Biochemist: The target is a bacterial lipoyl-binding domain-containing protein, with the sequence MDLNMELLQELVNIVNQSQISELTVRVGDWRVTIRKNHHAVSPLTPTSGKRKSEEVATPGSETSKQSSPYVPVVSNWVGIVLRAKNDKPLVQVGDTVKRGQTLCFVDALGVHNEVRAPVSGRIVEIFAEEGQAVEFGQQLMLLEIAGGEEQ

The starting minibinder is GPPPFRYYIFPIVLKAKDGKEYRFYITVKAPSKEDVRKLFEPLFRFISSITGSEFDEEEFYKLMEELLNN

Modelled complex:
């Protein structure tokens, strides 16, 4: 499986010409992430945003084998996702959470059921939107367990 | 406050013409479905290239559209 750099560059160009801020493609152990750099000083860029020869929309880490474990956070209820409390989200992408920390709620027939982190880790993706209807077992978020930060 | 972006997630399975199945997880952070659709054609070419496989393009579009509108 060979990465075609010309096709990758075309994909980066399309992302840059659009309002898309992030694209991830995963297959097996393979992962490629393209992030549109809003500014060179973004603290959330994995590359630190400096010393690279390219400043434009630096793709995050290039293709690399995905070795970090990901743990999905799933709903145990059928209902409506409530991500905010007092108009503020409980968590956002990039937040570090502890096992047992409340991440959101599922409102099932007027009961706000807590959705808690099954492990400590960092939120890397949030699939559920505020007010979204969800089913039993539906993935709401994705956590990444840091390799050297278990404790 | 939170950004005006949404996450669009595409957990799809495509069967190559040689019979091998590939499971892709494609995630797009974008403000609208229209922006996501712009990626469908280049994504199809990209996943075909990285796997070295031939897939049914119509099936790919059907799966992506179904998930986008879900």
């Amino acid at each position: 499986m060979d990465l075609n750099m010309e096709l990758l560059q075309e994909l980066v160009n399309i992302v840059n010409q659009s309002q898309i801020s992030e694209l991830t493609v995963r297959v097996g152990d393979w992962r490629v992430t393209i992030r549109k750099n809003h500014h060179a000083v973004s603290p959330l860029t994995p590359t630190s945003g400096k010393r690279k020869s390219e400043e434009v929309a630096t793709p995050g880490s290039e293709t690399s084998k995905q070795s970090s474990p990901y743990v999905p956070v799933v709903s145990n209820w059928v209902g409506i996702v409530l991500r905010a409390k007092n108009d503020k989200p409980l968590v956002q992408v990039g937040d570090t959470v502890k096992r047992g920390q409340t991440l959101c709620f599922v409102d099932a027939l007027g009961v706000h059921n807590e959705v808690r982190a099954p492990v400590s880790g960092r939120i890397v993706e949030i699939f559920a939107e505020e007010g979204q209807a969800v089913e039993f077992g539906q993935q709401l978020m994705l956590l990444e367990i840091a390799g050297g930060e278990e404790q | 406050g939170p950004p005006p972006f949404r996450y669009y997630i595409f957990p799809i399975v495509l069967k190559a013409k040689d019979g091998k199945e590939y499971r892709f997880y494609i995630t797009v952070k974008a403000p609208s479905k229209e922006d996501v659709r712009k990626l469908f054609e280049p994504l199809f070419r990209f996943i075909s290239s990285i796997t070295g496989s031939e897939f049914d393009e119509e099936e790919f579009y059907k799966l992506m559209e179904e998930l986008l509108n879900n």

Structural biologist: Every structure and binding outcome we discuss is a computational prediction rather than a measurement.

Biochemist: What do the binder mutations Tyr22Phe and Val28Ile do in the first round?

Structural biologist: Computed binding stays about level, so the starting design is kept. Both sit on the binder's second strand. Without its hydroxyl, residue 22 trades target Val27 for Met1, while the larger Ile28 keeps target Ile20 and also reaches Leu23.

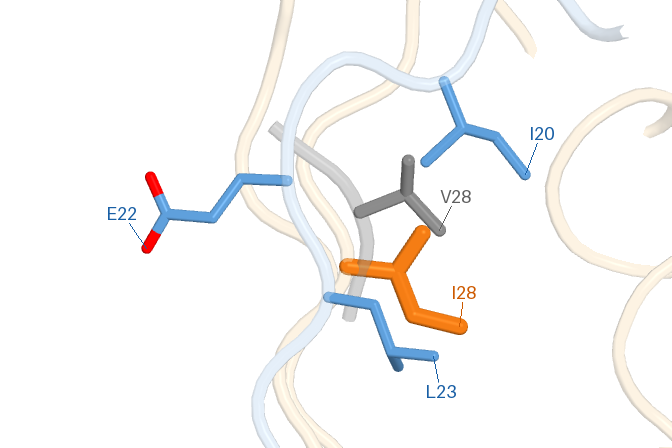
Val28Ile is shown with the old side chain gray, the new one orange, and target Ile20, Glu22 and Leu23 blue. Here and below, any dashes link polar atoms that lie close in one sampled model; the discussion ignores those that don't recur across predictions.

Biochemist: What about Lys29Ile, Leu43Asp and Phe46Tyr?

Structural biologist: The predicted effect is strongly negative, and the binder cannot be placed reliably. On its first helix, Leu43 lies against target Leu23, and Phe46 among target leucines and valines. A charge and a hydroxyl probably suit that greasy surface poorly, though replacing Lys29, which pairs with target Ser21 and Glu22, may contribute.

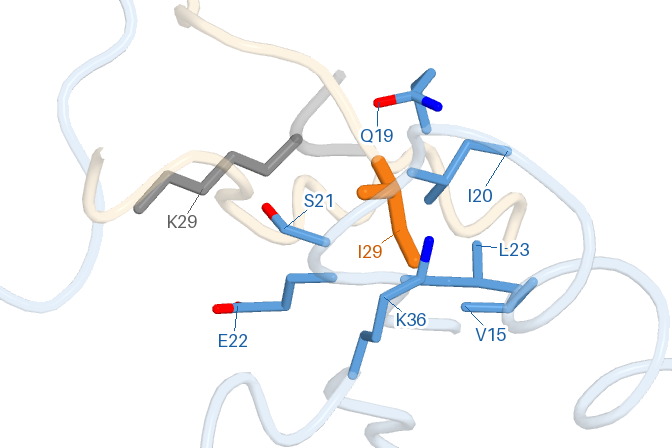
Lys29Ile is shown near target Ile20, Ser21, Glu22 and Leu23.

Biochemist: And Lys29Ile with Leu43Phe and Ile50Met?

Structural biologist: Computed binding goes down sharply, again without a trustworthy arrangement. The original Ile50, on the first helix, contacts target Met1 and Trp30. All the replacements are hydrophobic, so greasiness alone seems insufficient, but their effects cannot be separated.

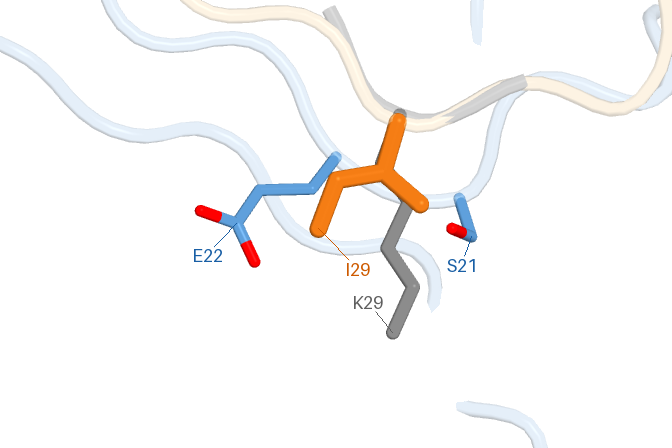
Lys29Ile appears beside target Ser21 and Glu22.

Biochemist: How do Phe5His and Thr27Tyr fare?

Structural biologist: The predicted effect is neutral, and neither is kept. Loop residue His5 hydrogen-bonds to target Ser21, which Phe5 simply rests against. Tyr27 retains the backbone bond to target Thr24 and adds packing there. However, the binder shifts, losing its contacts from Ile9 to target Phe127 and from Tyr22 to target Val27.

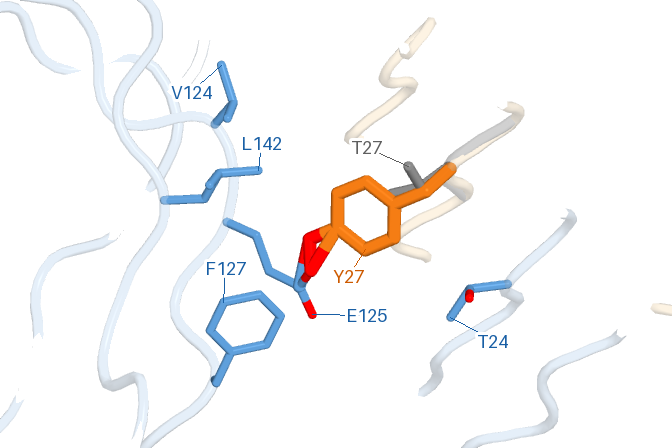
Thr27Tyr is drawn with target Thr24, Glu125 and Phe127.

Biochemist: What comes of Val13Thr, Tyr25Leu and Pro42Ala?

Structural biologist: The modelled interaction gets stronger, making this the best design so far. On the second strand, Leu25 keeps the backbone bond to target Arg26, but its side chain leaves that arginine for the target's hydrophobic Tyr70, Val124 and Leu142. The binder's first strand also gains contacts with target Tyr70, Gln139 and Leu142.

Ala42 meets target Glu10 instead of Leu11 and Ile14, and removing proline may steady the helix. Residue 13 has no lasting target contact either way. All three carry forward, with none individually credited.

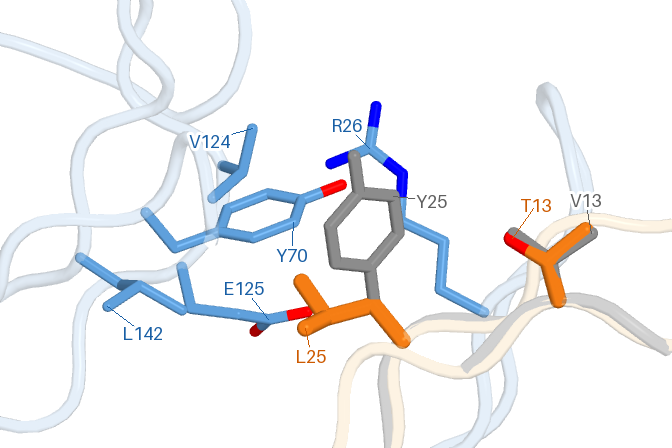
Tyr25Leu and Val13Thr are shown with target Arg26, Tyr70, Val124 and Leu142.

Biochemist: On that design, what do Val28Ile, Lys29Arg and Pro31Ala do?

Structural biologist: Computed binding hardly moves, so they are dropped. Residue 28 switches from target Ile20 to Leu23, and Arg29 preserves the pairing with target Ser21 and Glu22. Loop residue Ala31, which has the amide hydrogen that proline lacks, gains a backbone bond to target Gln19.

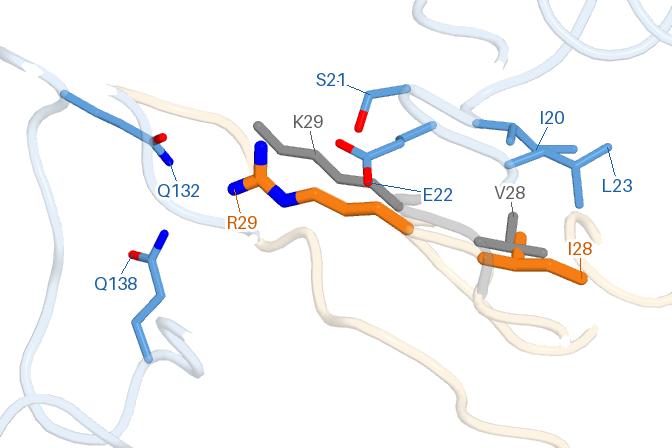
Lys29Arg and Val28Ile appear with target Ile20, Ser21, Glu22 and Leu23.

Biochemist: What happens with Tyr7Glu, Leu43Arg and Phe46Leu?

Structural biologist: They are predicted to destabilize the complex severely, leaving no dependable placement. Glu7 removes a first-strand ring that lies against target Phe127 and Gln139. Arg43 puts charge at a position near target Leu11 and Val25, and Leu46 shrinks a side chain in the hydrophobic patch. Any of these could be responsible.

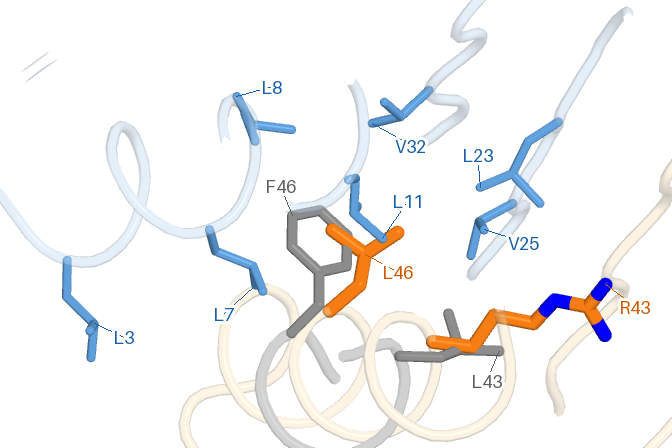
Phe46Leu and Leu43Arg are drawn among target Leu7, Leu11, Leu23 and Val25.

Biochemist: And Pro11Val, Ile26Val and Ala30Val?

Structural biologist: The modelled interaction is about as strong as in the best design so far, which stays. Val11 adds target Ser64 to its Tyr70 contact, and Val30 remains on target Ile20. The shorter Val26 only grazes target Val25, so gains and losses along the strands may cancel.

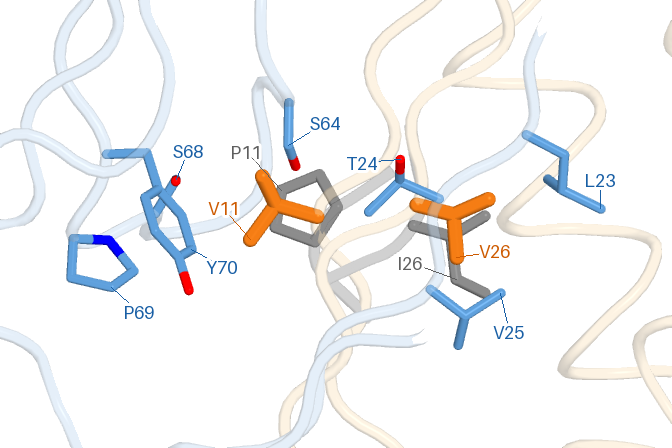
Pro11Val and Ile26Val are shown with target Val25, Ser64 and Tyr70.

Biochemist: What does Phe5Tyr with Lys29Arg give?

Structural biologist: There is no real change in computed binding, and neither is kept. Tyr5 hydrogen-bonds to target Gln19, which Phe5 only brushes. Arg29 adds a hydrogen bond to target Ser21 and touches Val56. Such polar bonds may barely repay the cost of displacing water.

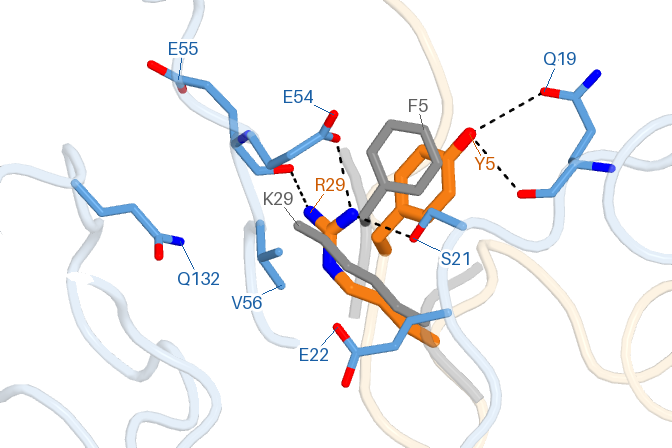
Lys29Arg and Phe5Tyr appear with target Gln19, Ser21, Glu22 and Val56.

Biochemist: Suppose Phe5Tyr comes with Thr27Ile and Lys29Phe.

Structural biologist: The predicted effect is again neutral, so nothing carries forward. Tyr5 bonds to the backbone of target Gln19, Ile27 adds contact with target Glu125, and Phe29 leans on target Ser21 and Glu22. Both strand positions keep their backbone pairing, which may explain their tolerance of different side chains.

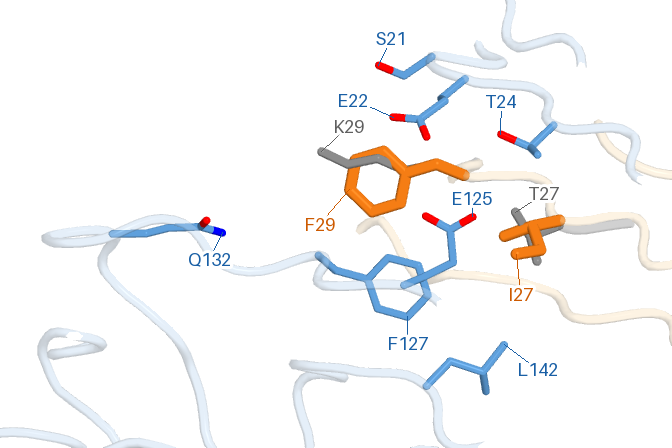
Lys29Phe and Thr27Ile are drawn with target Ser21, Glu22, Thr24 and Phe127.

Biochemist: How about Thr27Val, Asp35Pro and Phe46Met?

Structural biologist: Computed binding holds steady, and the best design so far is unchanged. Val27 keeps threonine's contacts, while Pro35, on the first helix, sits more firmly against target Gln19 and Ile20. Met46 retains target Leu3, Leu11, Val25 and Trp30 but loses Leu7, Leu8 and Val32. Flexible methionine apparently covers enough of the patch in this combination.

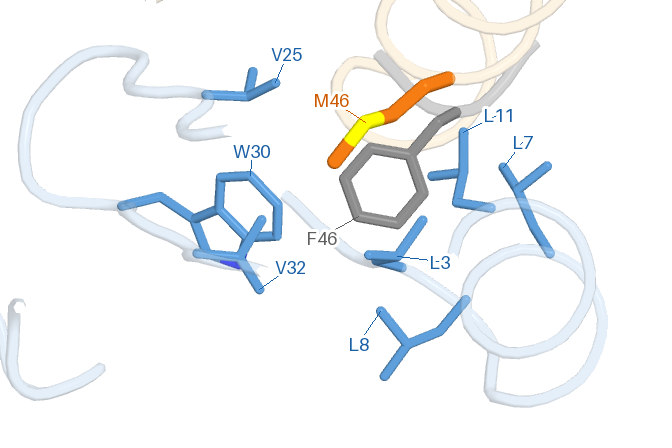
Phe46Met is shown among target Leu3, Leu11, Val25 and Trp30.

Biochemist: What follows from Val28Arg, Leu43Val and Leu63Trp?

Structural biologist: The modelled interaction gets much weaker, with no credible bound position. Arg28 introduces charge where valine meets target Ile20, and Val43 is shorter and less suited to a helix than leucine. Leu63, on the second helix, has no consistent target contact, so tryptophan might disturb the binder's own fold. These are only possibilities.

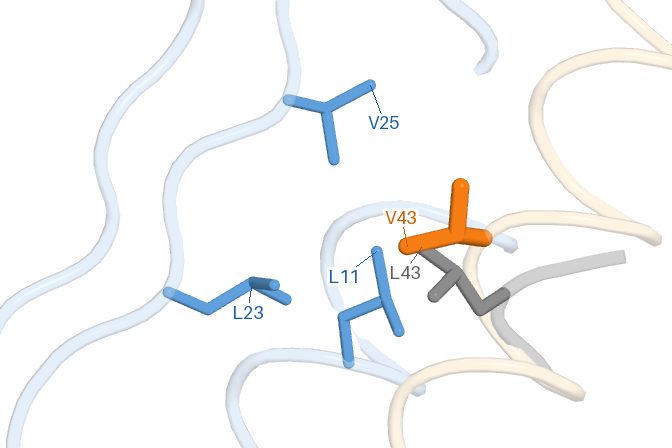
Leu43Val appears with target Leu11, Leu23 and Val25.

Biochemist: And the round with Arg23Glu, Ile26Met and Leu43Phe?

Structural biologist: Its predicted effect is negative. Second-strand residue 23 still only skims the target around Arg26. Met26 moves from target Val25 to Leu23, Phe43 settles on target Val25, and binder Leu25 loses target Val124 and Leu142. The reshaped side chains may disturb how the strand sits.

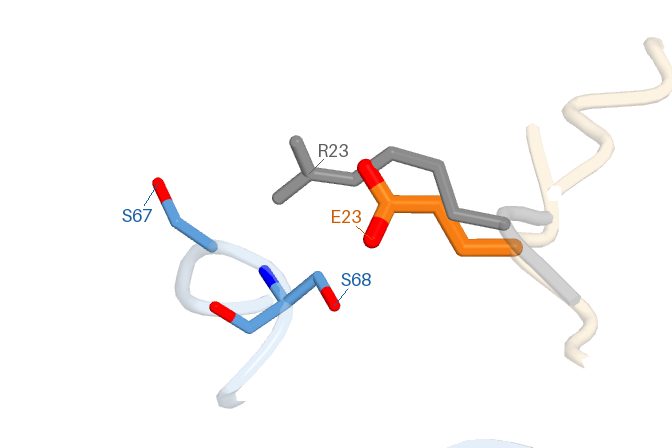
Arg23Glu is drawn with target Ser67 and Ser68.

Biochemist: What do Arg23Ala, Asp35Tyr and Ala42Leu do?

Structural biologist: Computed binding goes down. Ala23 stays peripheral, Tyr35 presses on target Gln19 and Ile20, and Leu42 adds target Leu11 and Ile14. Yet binder Lys29 loses a hydrogen bond to target Ser21, and binder Ile50 loses target Met1. Extra bulk on the helix may compromise the fit elsewhere.

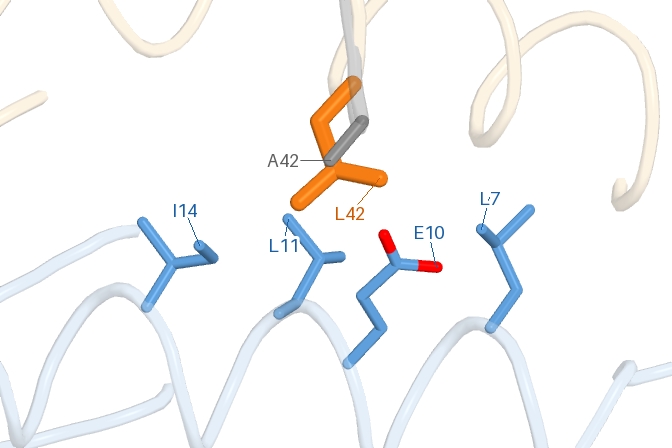
Ala42Leu is shown with target Leu7, Glu10, Leu11 and Ile14.

Biochemist: What about Arg23Thr with Pro31Ala?

Structural biologist: This pair is predicted to stabilize the complex and gives the new best design so far. Ala31 again forms a backbone bond to target Gln19, while binder Phe5 and Asp35 gain contact with target Ile20, which binder Val28 loses. Thr23 lightly touches target Arg26 through Gly28, as arginine does, and now Tyr70 too.

Pro31Ala also appears in a neutral round, so its bond may not be the whole explanation. Threonine's preference for strands could help, but neither mutation is tested alone.

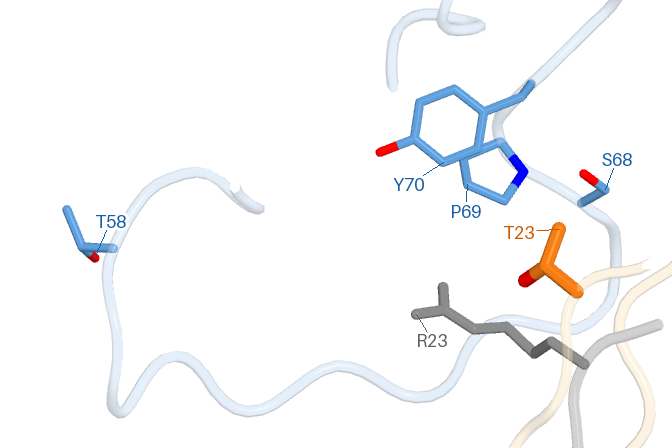
Arg23Thr appears with target Ser68, Pro69 and Tyr70.

Biochemist: From there, how do Tyr7Asp, Ile12Leu and Leu63Ser fare?

Structural biologist: The modelled interaction is essentially unchanged, and they are set aside. Residues 7 and 63 give up only faint contacts with target Glu22 and Gln66, respectively. Residue 12 has no stable target contact before or after.

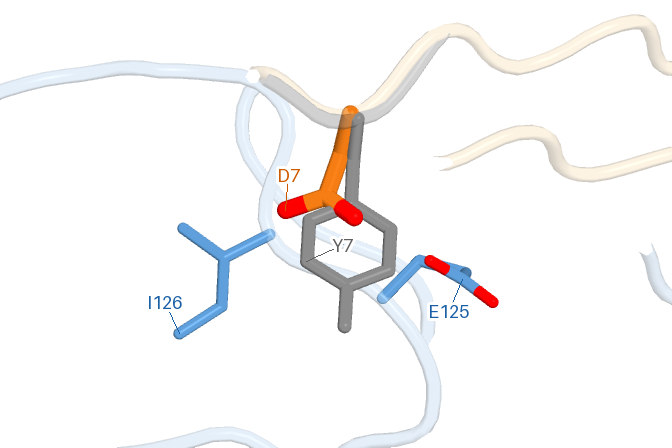
Tyr7Asp is drawn with target Glu125 and Ile126.

Biochemist: And Pro11Thr with Asp35Asn?

Structural biologist: The predicted effect is negligible, so neither stays. Thr11 loses proline's contact with target Tyr70. Asn35 leaves target Ile20 but still bonds to the backbone of Gln19, suggesting that the negative charge is dispensable.

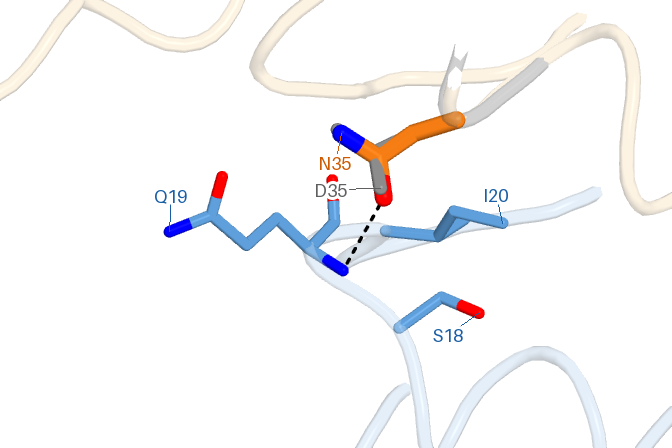
Asp35Asn is shown with target Ser18, Gln19 and Ile20.

Biochemist: What do Phe5Tyr and Tyr22Phe give?

Structural biologist: Computed binding is much the same, and both are dropped. Either ring at position 5 lies against target Gln19, Ile20 and Ser21. Residue 22 loses a marginal contact with target Met1 and still just brushes Val27.

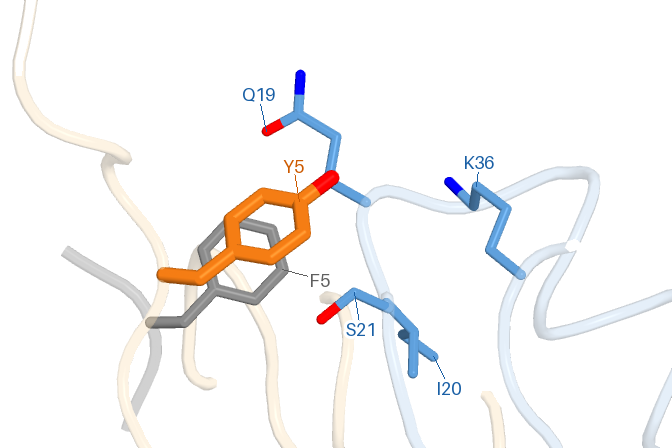
Phe5Tyr appears with target Gln19, Ile20 and Ser21.

Biochemist: Which design is best overall?

Structural biologist: The one carrying Val13Thr, Arg23Thr, Tyr25Leu, Pro31Ala and Pro42Ala. Its modelled interaction is far stronger than the starting design's, and its interface is predicted with confidence. Its sequence is GPPPFRYYIFPITLKAKDGKEYTFLITVKAASKEDVRKLFEALFRFISSITGSEFDEEEFYKLMEELLNN

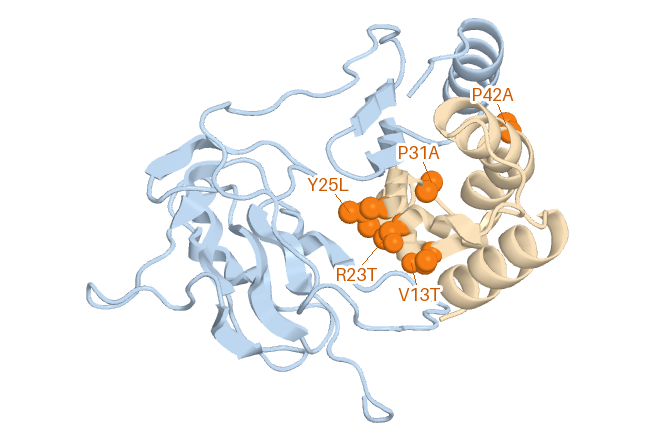
The whole final complex shows the target in pale blue and the binder in pale orange, with side chains that differ from the start as orange spheres.

Biochemist: So what does this target want from a binder?

Structural biologist: The predictions favor a paired strand beside a hydrophobic helix face. Binder residues 25, 27, 29 and 31 form backbone bonds along the target from Arg26 to Gln19. Side chains at 27 and 29 can vary, while leucine at 25, threonine at 23 and alanine at 31 belong to the favored combinations. Binder Phe24 and Ile26 cover target Val27 and Val25, and an aromatic ring at 5 rests by target Ile20.

On the helix, the models favor leucines at 39 and 43 against target Leu23, and a large nonpolar residue at 46, phenylalanine or possibly methionine, in the leucine-rich patch. A small Ala42, Arg45 forming a salt bridge with target Glu10, and Ile50 against target Trp30 complete that face.

The predictions argue against charge at 28 or 43, and perhaps bulk at 42. Every round that replaces Leu43 lowers computed binding, although always alongside other mutations, so leucine is the safest choice there.